The target is the Activator of Hsp90 ATPase homologue 1/2-like C-terminal domain-containing protein from Sphingobium.

Target sequence: MYRAFLDAEMMANWRAPEGMTAQVSDFRPQACGGYRMVLHYDDQRNEAFGKSGPGKDAVEVRFAQMLPEEKIVEEVRFVSDDPAFAGVMTLVTTFEKDRDGTRVTFSAHDVPEGISAADHALGMAQSLLNLARLTE

Starting antibody Fv, with each chain numbered sequentially: VH: EVQLVESGGGLVQPGGSLRLSCAASGFTFINYFMHWVRQAPGKGLEWVAVIQTLIDHIAYADSVKGRFTISADTSKNTAYLQMNSLRAEDTAVYYCARGFGYSGSTIGYWGQGTLVTVSS VL: DIQMTQSPSSLSASVGDRVTITCRASQDILKYLAWYQQKPGKAPKLLIYSASSLQSGVPSRFSGSGSGTDFTLTISSLQPEDFATYYCQQGKSDVLTFGQGTKVEIK

Predicted complex (target, then binder):
């Protein structure tokens, strides 16, 4: 599961919540590296939910911490003129081994006020399901 | 095509119980917020409860908290509203509703409604 | 709970008139505001979401504006099929609330 953060194509495939498609660019998978990601809403009926313009969410991500097989800390900034999406959101991913697999936990801190907590939780849960499918 | 079909409405005495069902089809049930919204005869809309099963999210209006329980059976694509300790002011048409997109903030689709009458 | 206050409670207007309905939230709800249309005997129908975004299939004579606490639904040229009750609804909190409704009648 940790390896899914080290490959831009894998990241684009699992990171997008249900109903979105991701494009990842400028991918540098190490501490102090980062990437850019654009999420496109697949259904035109959802275009107004775009945080960076119609039908899209664009983010710039910095890998603040990468501890192999243990922890990844991402500092996420939305590319948006809307002050409701201002600031740096911190995403913390932890990997813990159990008897038969790896427990992956996503947590978010400093979520912009323009993002519903329940909606964000749903998006993270959808991304986690996609990650689980990649691990066989 | 999104379809929401409510059932289980009827006449019940004050203090009684009733269970409403909402059979859903045309979408992936676990990806959406499901709501109950009611409308007393000749009155406005009142939101009652929401459930999102993937994240175990449930909330209630203060007017029903402690008396009503929202639940779902994902294997049957069905949401439920268990209504206990019913009062005359609970008399309404009860709509099942689905979120607009993957959001819990806005309602996109509504069923036809089922009438609940609480009367002696 | 966030209280939503609509104004007016009812209005009469002629076909072709510009109609304006207002909605005020008891606290800042950013743009978490939707507008619904309900005709007698029917379930409500979504018109506007995120304060100003027009739902697919809704005529362009409908528009929404506002953010924070003050919101407006406008019908630029009222048509006979626009006879209905209109509701605003906030979705900022986990507990959704509707305005009391505005009944639009044609003279």
């Amino acid at each position: 599961m940790y390896r899914a953060f080290l490959d831009a194509e894998m990241m684009a495939n699992w990171r997008a919540p249900e109903g979105m498609t991701a494009q990842v660019s400028d991918f540098r998978p190490q501490a102090c590296g980062g990437y850019r990601m654009v999420l496109h809403y697949d259904d035109q009926r959802n275009e107004a939910f775009g945080k960076s313009g119609p039908g899209k969410d664009a983010v710039e991500v910095r890998f603040a911490q990468m501890l192999p097989e243990e922890k990844i800390v991402e500092e996420v900034r939305f590319v948006s003129d809307d002050p409701a999406f201002a600031g740096v959101m911190t995403l913390v991913t932890t990997f813990e081994k159990d008897r038969d697999g790896t427990r992956v936990t996503f947590s978010a801190h400093d979520v912009p006020e323009g993002i519903s907590a329940a909606d964000h939780a749903l998006g993270m849960a959808q991304s986690l399901l996609n990650l689980a499918r990649l691990t066989e | 095509e999104v379809q929401l079909v409510e059932s289980g409405g009827g006449l019940v005495q004050p203090g009684g119980s009733l269970r409403l069902s909402c059979a859903a089809s045309g979408f992936t049930f676990i990806n959406y917020f499901m709501h109950w919204v009611r409308q007393a005869p000749g009155k406005g809309l009142e939101w009652v409860a929401v459930i999102q099963t993937l994240i175990d999210h449930i909330a209630y209006a203060d007017s029903v908290k402690g008396r009503f329980t929202i639940s779902a059976d994902t294997s049957k694509n069905t949401a439920y509203l268990q209504m206990n300790s019913l009062r005359a002011e609970d008399t309404a048409v009860y709509y099942c509703a689905r979120g607009f997109g993957y959001s819990g903030s806005t309602i996109g689709y509504w069923g036809q409604g089922t009438l609940v009458t609480v009367s002696s | 709970d966030i209280q939503m206050t609509q104004s007016p409670s009812s209005l009469s207007a002629s076909v072709g008139d510009r109609v304006t309905i207002t909605c005020r939230a008891s606290q800042d709800i950013l743009k978490y505001l939707a507008w619904y249309q309900q005709k007698p005997g029917k379930a409500p129908k979504l018109l506007i979401y995120s304060a100003s975004s027009l739902q697919s299939g809704v005529p362009s004579r409908f528009s929404g504006s506002g953010s924070g606490t003050d919101f407006t639904l406008t019908i630029s040229s009222l048509q006979p099929e626009d006879f209905a009750t209109y509701y605003c609804q906030q979705g900022k909190s986990d507990v959704l609330t509707f305005g009391q409704g505005t009944k639009v009648e044609i003279k």

All structures and outcomes here are computed predictions, untested by experiment.

The first step pairs heavy G104K with light L96H. The glycine backbone hydrogen-bonds to target Asp119, while the leucine has no steady contact. Predicted affinity decreases, so the starting design remains the parent sequence. The lysine keeps the bond and packs against target Ala118, but light Tyr49 loses target Ala48. Neither edit can be blamed separately.

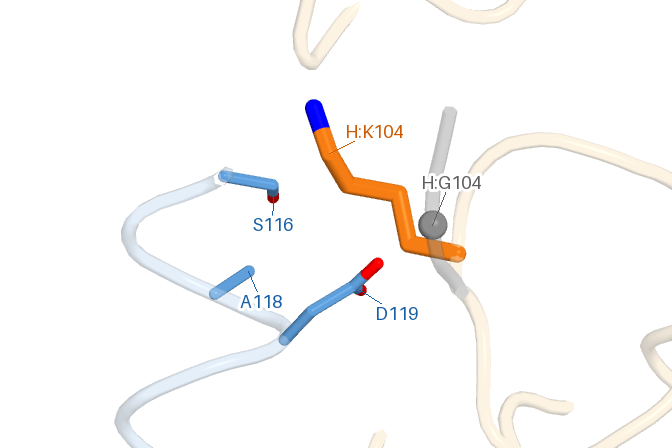
Heavy G104K is shown by target Ala118 and Asp119, with the old residue gray, the new one orange and the target blue. These views use one predicted model apiece and draw its polar contacts as dashes; the text counts only contacts that most of the models share.

Next, heavy N31D alters a hydrogen-bond partner of target Gln126, and light V95I alters a noncontacting residue. The modelled interface is essentially unchanged, and the parent stays. The aspartate keeps the bond, apparently tolerating the like charge of nearby target Glu18.

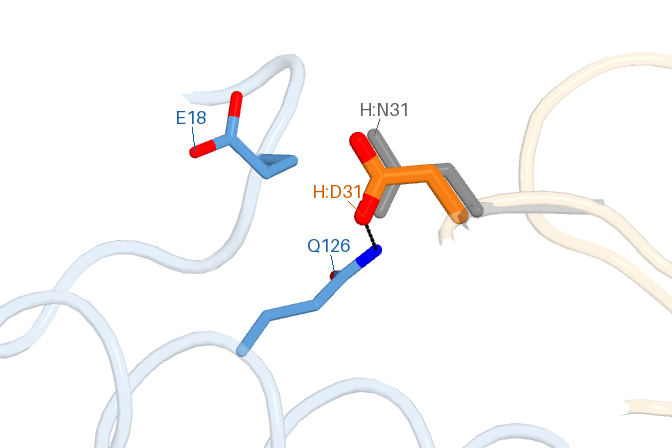
Heavy N31D is shown with target Glu18 and Gln126.

Heavy H57F, G104K, T106V and I107L come together. The histidine grazes target Ala118, the glycine bonds to Asp119, and the other two lack steady contacts. The modelled interface improves, and this becomes the parent sequence. Phenylalanine and lysine both pack against target Ala118, and heavy Tyr102 gains target Pro17. Fuller burial of the alanine's methyl group may help, though the lysine also featured in the earlier setback.

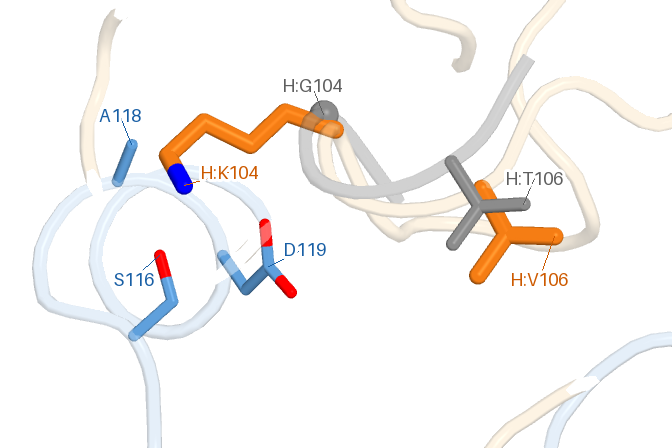
Heavy G104K and T106V appear with target Ser116, Ala118 and Asp119.

The next step combines heavy N31T, I55L and S103I with light S50I. On the target, the asparagine bonds to Glu18 and Gln126, the isoleucine covers Ala118, Ala121 and Leu122, the heavy serine bonds to Asp119, and the light serine brushes Phe49. Predicted affinity decreases sharply, and the edits are dropped. No reliable pose emerges; removing the hydroxyl that serves target Asp119 is one possible cause.

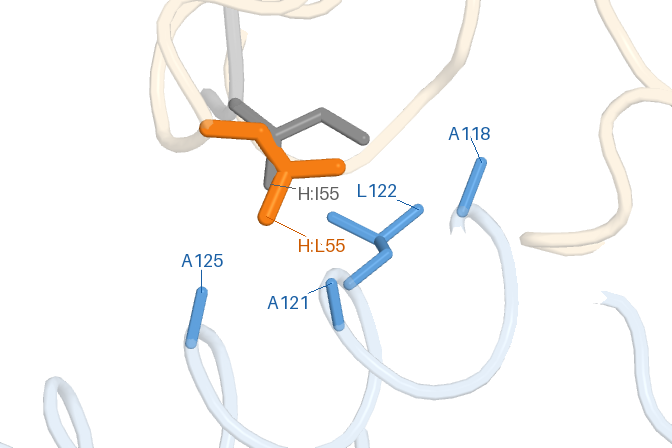
Heavy I55L is drawn with target Ala118, Ala121 and Leu122.

Heavy I30E, Y102F, S103G and K104R follow. The isoleucine skims target Leu122 and Leu129, and the tyrosine meets Pro17, Glu18 and Gln126. Serine and lysine both bond to target Asp119, the lysine also covering Ala118. This set is predicted to weaken binding greatly and is discarded. The phenylalanine lacks the tyrosine's bond to the target Glu18 backbone, glycine hardly reaches Asp119, and arginine keeps its backbone bond but leaves Ala118. Losing two hydroxyls plausibly contributes.

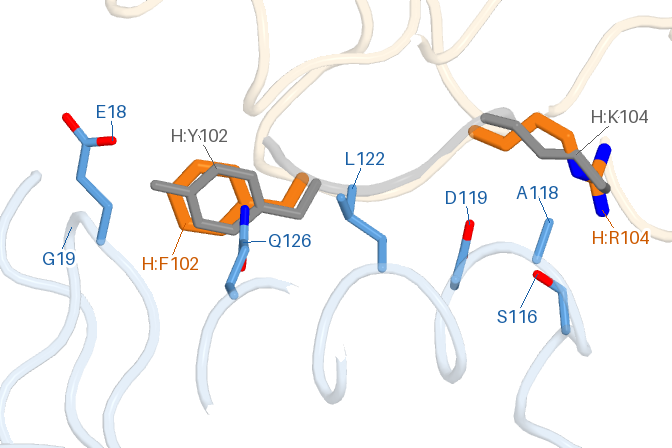
Heavy Y102F and K104R appear with target Glu18, Gly19, Ala118 and Asp119.

Heavy I55M changes the residue over target Ala118, Ala121 and Leu122, while light Y49R replaces a ring resting on target Phe49. Predicted affinity holds about level, and the parent is retained. Methionine covers the same helical patch, suggesting some latitude in hydrophobic shape. Arginine bonds to the target Glu47 backbone instead.

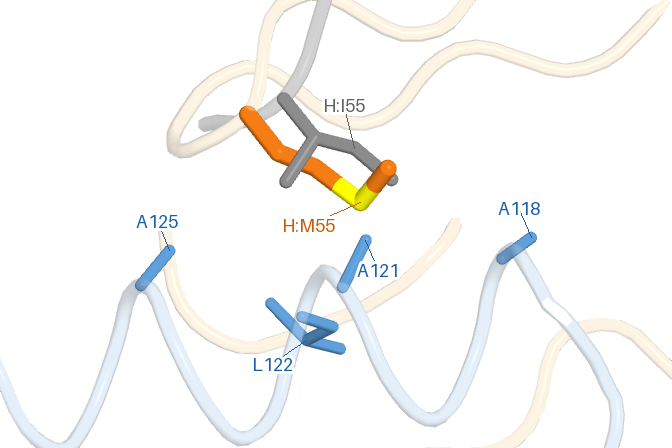
Heavy I55M is shown with target Ala118, Ala121 and Leu122.

Heavy Y32Q and F57E replace two rings, the first brushing target Glu47 and the second lying against Ala118. The modelled interface deteriorates severely, and neither edit is kept. The pose is too uncertain to supply contacts, though a carboxylate would probably suit the nonpolar alanine poorly.

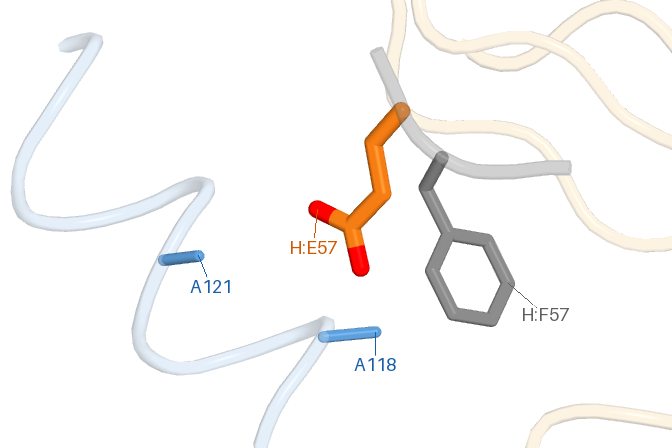
Heavy F57E is drawn with target Ala118 and Ala121.

Another step joins heavy Y32I, L54R and F100I to light Y49R. Heavy Tyr32 grazes target Glu47 and heavy Phe100 packs against it, the leucine covers target Leu122, Ala125 and Leu129, and light Tyr49 meets target Phe49. A large decrease in predicted affinity leaves the parent in place. The antibody cannot be placed confidently, perhaps because arginine brings charge to a hydrophobic helix face.

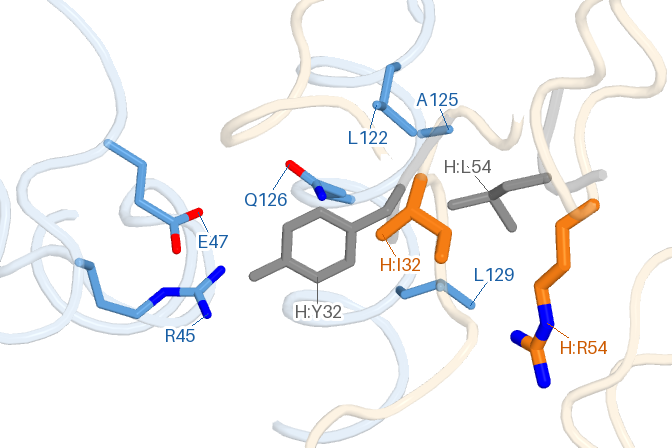
Heavy L54R and Y32I are laid onto the parent's pose, with target Glu47, Leu122, Ala125 and Leu129.

Heavy I30E is now paired with heavy F57L, changing the marginal contact with target Leu122 and Leu129 and the ring on Ala118. The pair is predicted to weaken binding and is set aside. Glutamate forms a salt bridge with target Arg133, but leucine scarcely reaches Ala118, and heavy Ile55 loses that alanine too. The new charge pair seemingly cannot repay the lost packing.

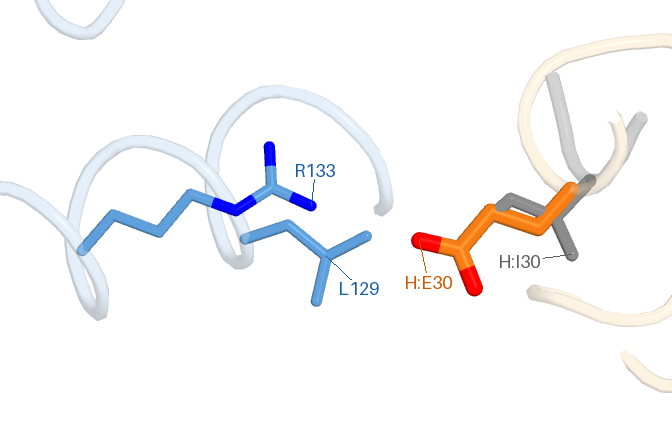
Heavy I30E appears with target Leu129 and Arg133.

Heavy L54F, R98G and Y109F are tried with light Y32V. The leucine sits on the target helix, the arginine and heavy tyrosine hold target Glu47 by a salt bridge and a hydrogen bond, and the light tyrosine bonds to the target backbone at Gly114 and Ser116. Predicted affinity decreases steeply, so the parent stands. The pose shifts, and although heavy Phe54 still covers the helix, the other edited positions disengage. Their lost polar anchors are a likely cause.

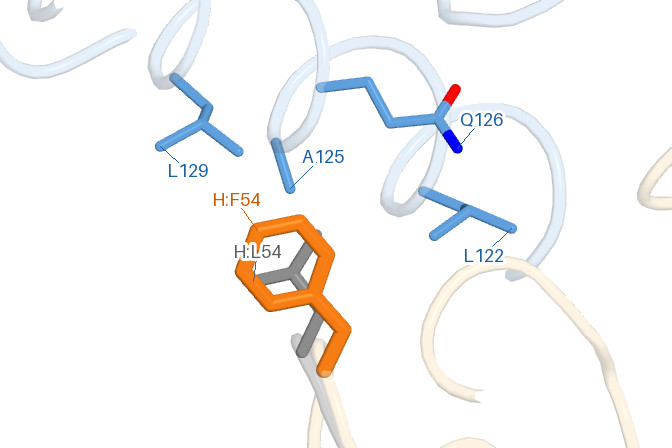
Heavy L54F is shown with target Leu122, Ala125, Gln126 and Leu129.

Heavy Y32S and G101H both concern target Glu47, which the tyrosine brushes and the glycine backbone hydrogen-bonds. The modelled interface deteriorates, and both edits are dropped. Histidine packs against target Asn46, but neighboring heavy Tyr102 loses target Pro17, Gln126 and its bond to Glu18. The loop may need glycine's flexibility to seat that ring.

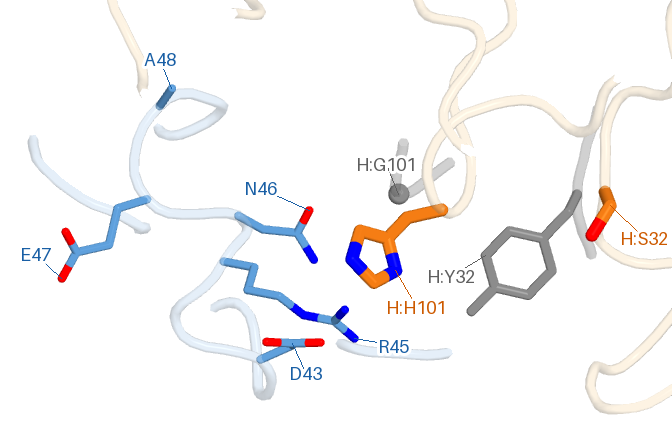
Heavy G101H and Y32S are drawn with target Asn46 and Glu47.

Heavy F100N replaces a ring lying against target Glu47, and light S53N replaces a serine without a steady partner. Predicted affinity increases, and both edits enter the parent sequence. Heavy Asn100 bonds to the target Glu47 backbone, light Asn53 meets target Pro54, and heavy Tyr32, Arg98 and Gly101 gain bonds to target Asn46. An amide may suit this polar loop better than a phenyl ring, though either edit could be responsible.

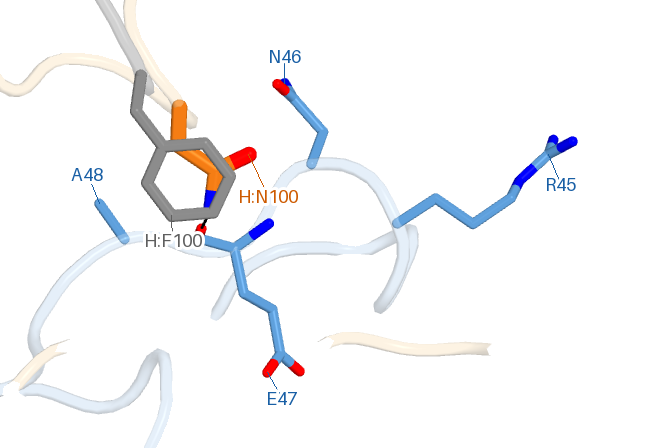
Heavy F100N appears with target Asn46 and Glu47.

Heavy Y32I and Y102K then accompany light Y49G and N53F. In that order, the old residues contact target Asn46; Pro17, Glu18, Met20, Tyr41 and Gln126; Glu47 through Phe49; and Pro54. The modelled interface deteriorates greatly, and the parent is kept. Phenylalanine adds packing, but isoleucine disengages, lysine misses target Met20 and Tyr41, and glycine only grazes Ala48. Removing three tyrosines probably costs too much surface and hydrogen bonding.

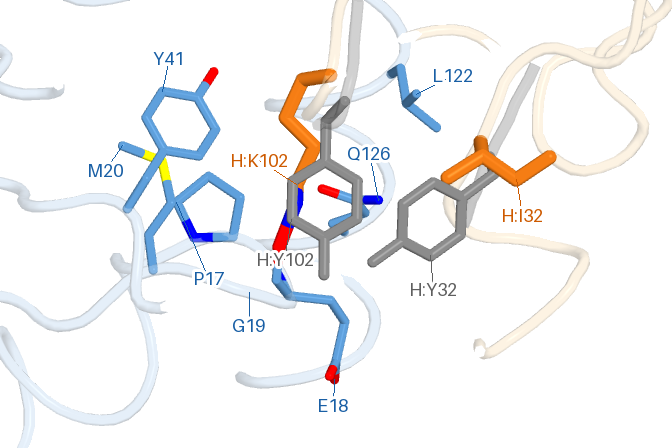
Heavy Y102K and Y32I are shown with target Pro17, Glu18, Met20 and Tyr41.

Heavy Y32H and F33R alter a hydrogen bond to target Asn46 and a ring covering Ala118 and Leu122. Together they are predicted to weaken binding severely and are not adopted. No dependable pose remains to explain this, but charge on the hydrophobic helix is again a suspect.

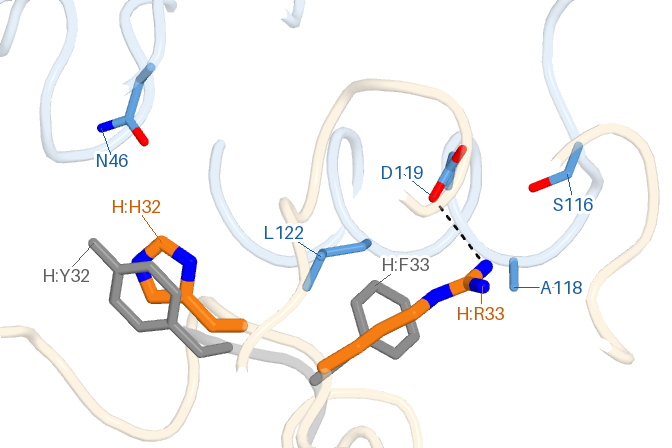
Heavy F33R and Y32H are drawn with target Asn46, Ala118 and Leu122.

The best design carries heavy H57F, F100N, G104K, T106V and I107L with light S53N. Its modelled interface is confident and greatly improved over the start.

Final sequence: VH: EVQLVESGGGLVQPGGSLRLSCAASGFTFINYFMHWVRQAPGKGLEWVAVIQTLIDFIAYADSVKGRFTISADTSKNTAYLQMNSLRAEDTAVYYCARGNGYSKSVLGYWGQGTLVTVSS VL: DIQMTQSPSSLSASVGDRVTITCRASQDILKYLAWYQQKPGKAPKLLIYSASNLQSGVPSRFSGSGSGTDFTLTISSLQPEDFATYYCQQGKSDVLTFGQGTKVEIK

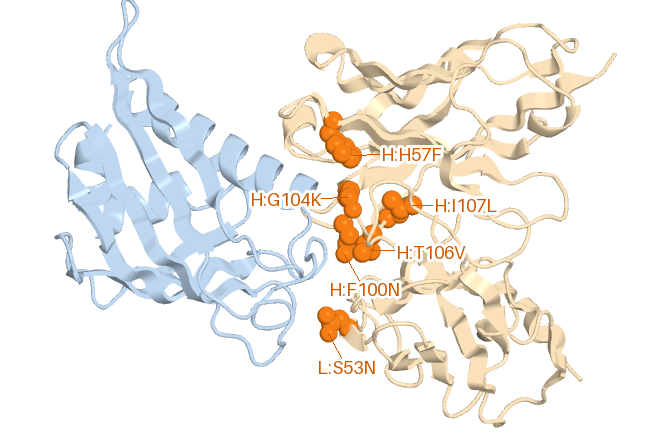
The final complex shows the target in pale blue, the antibody in pale orange and the changed side chains as orange spheres.

The predictions favor hydrophobic cover for the target helix from Ala118 to Ala125, supplied by heavy Phe33, Leu54, Ile55 and Phe57, with methionine apparently tolerated at heavy position 55. Beside this patch, target Asp119 takes hydrogen bonds from heavy Ser103 and the heavy Lys104 backbone.

The target's loops favor side chains that can hydrogen-bond as well as pack. Heavy Tyr102 serves target Pro17, Glu18 and nearby Tyr41, and light Tyr32 serves target Gly114 and Ser116. Heavy Tyr32, Arg98, Asn100, Gly101 and Tyr109 join light Tyr49 along target Arg45 to Phe49. The edits came in groups, so individual rules remain inferences, but the predictions argue against putting charge on the helix's hydrophobic face, enlarging heavy Gly101, stripping these polar anchors, or trading central packing for a peripheral salt bridge.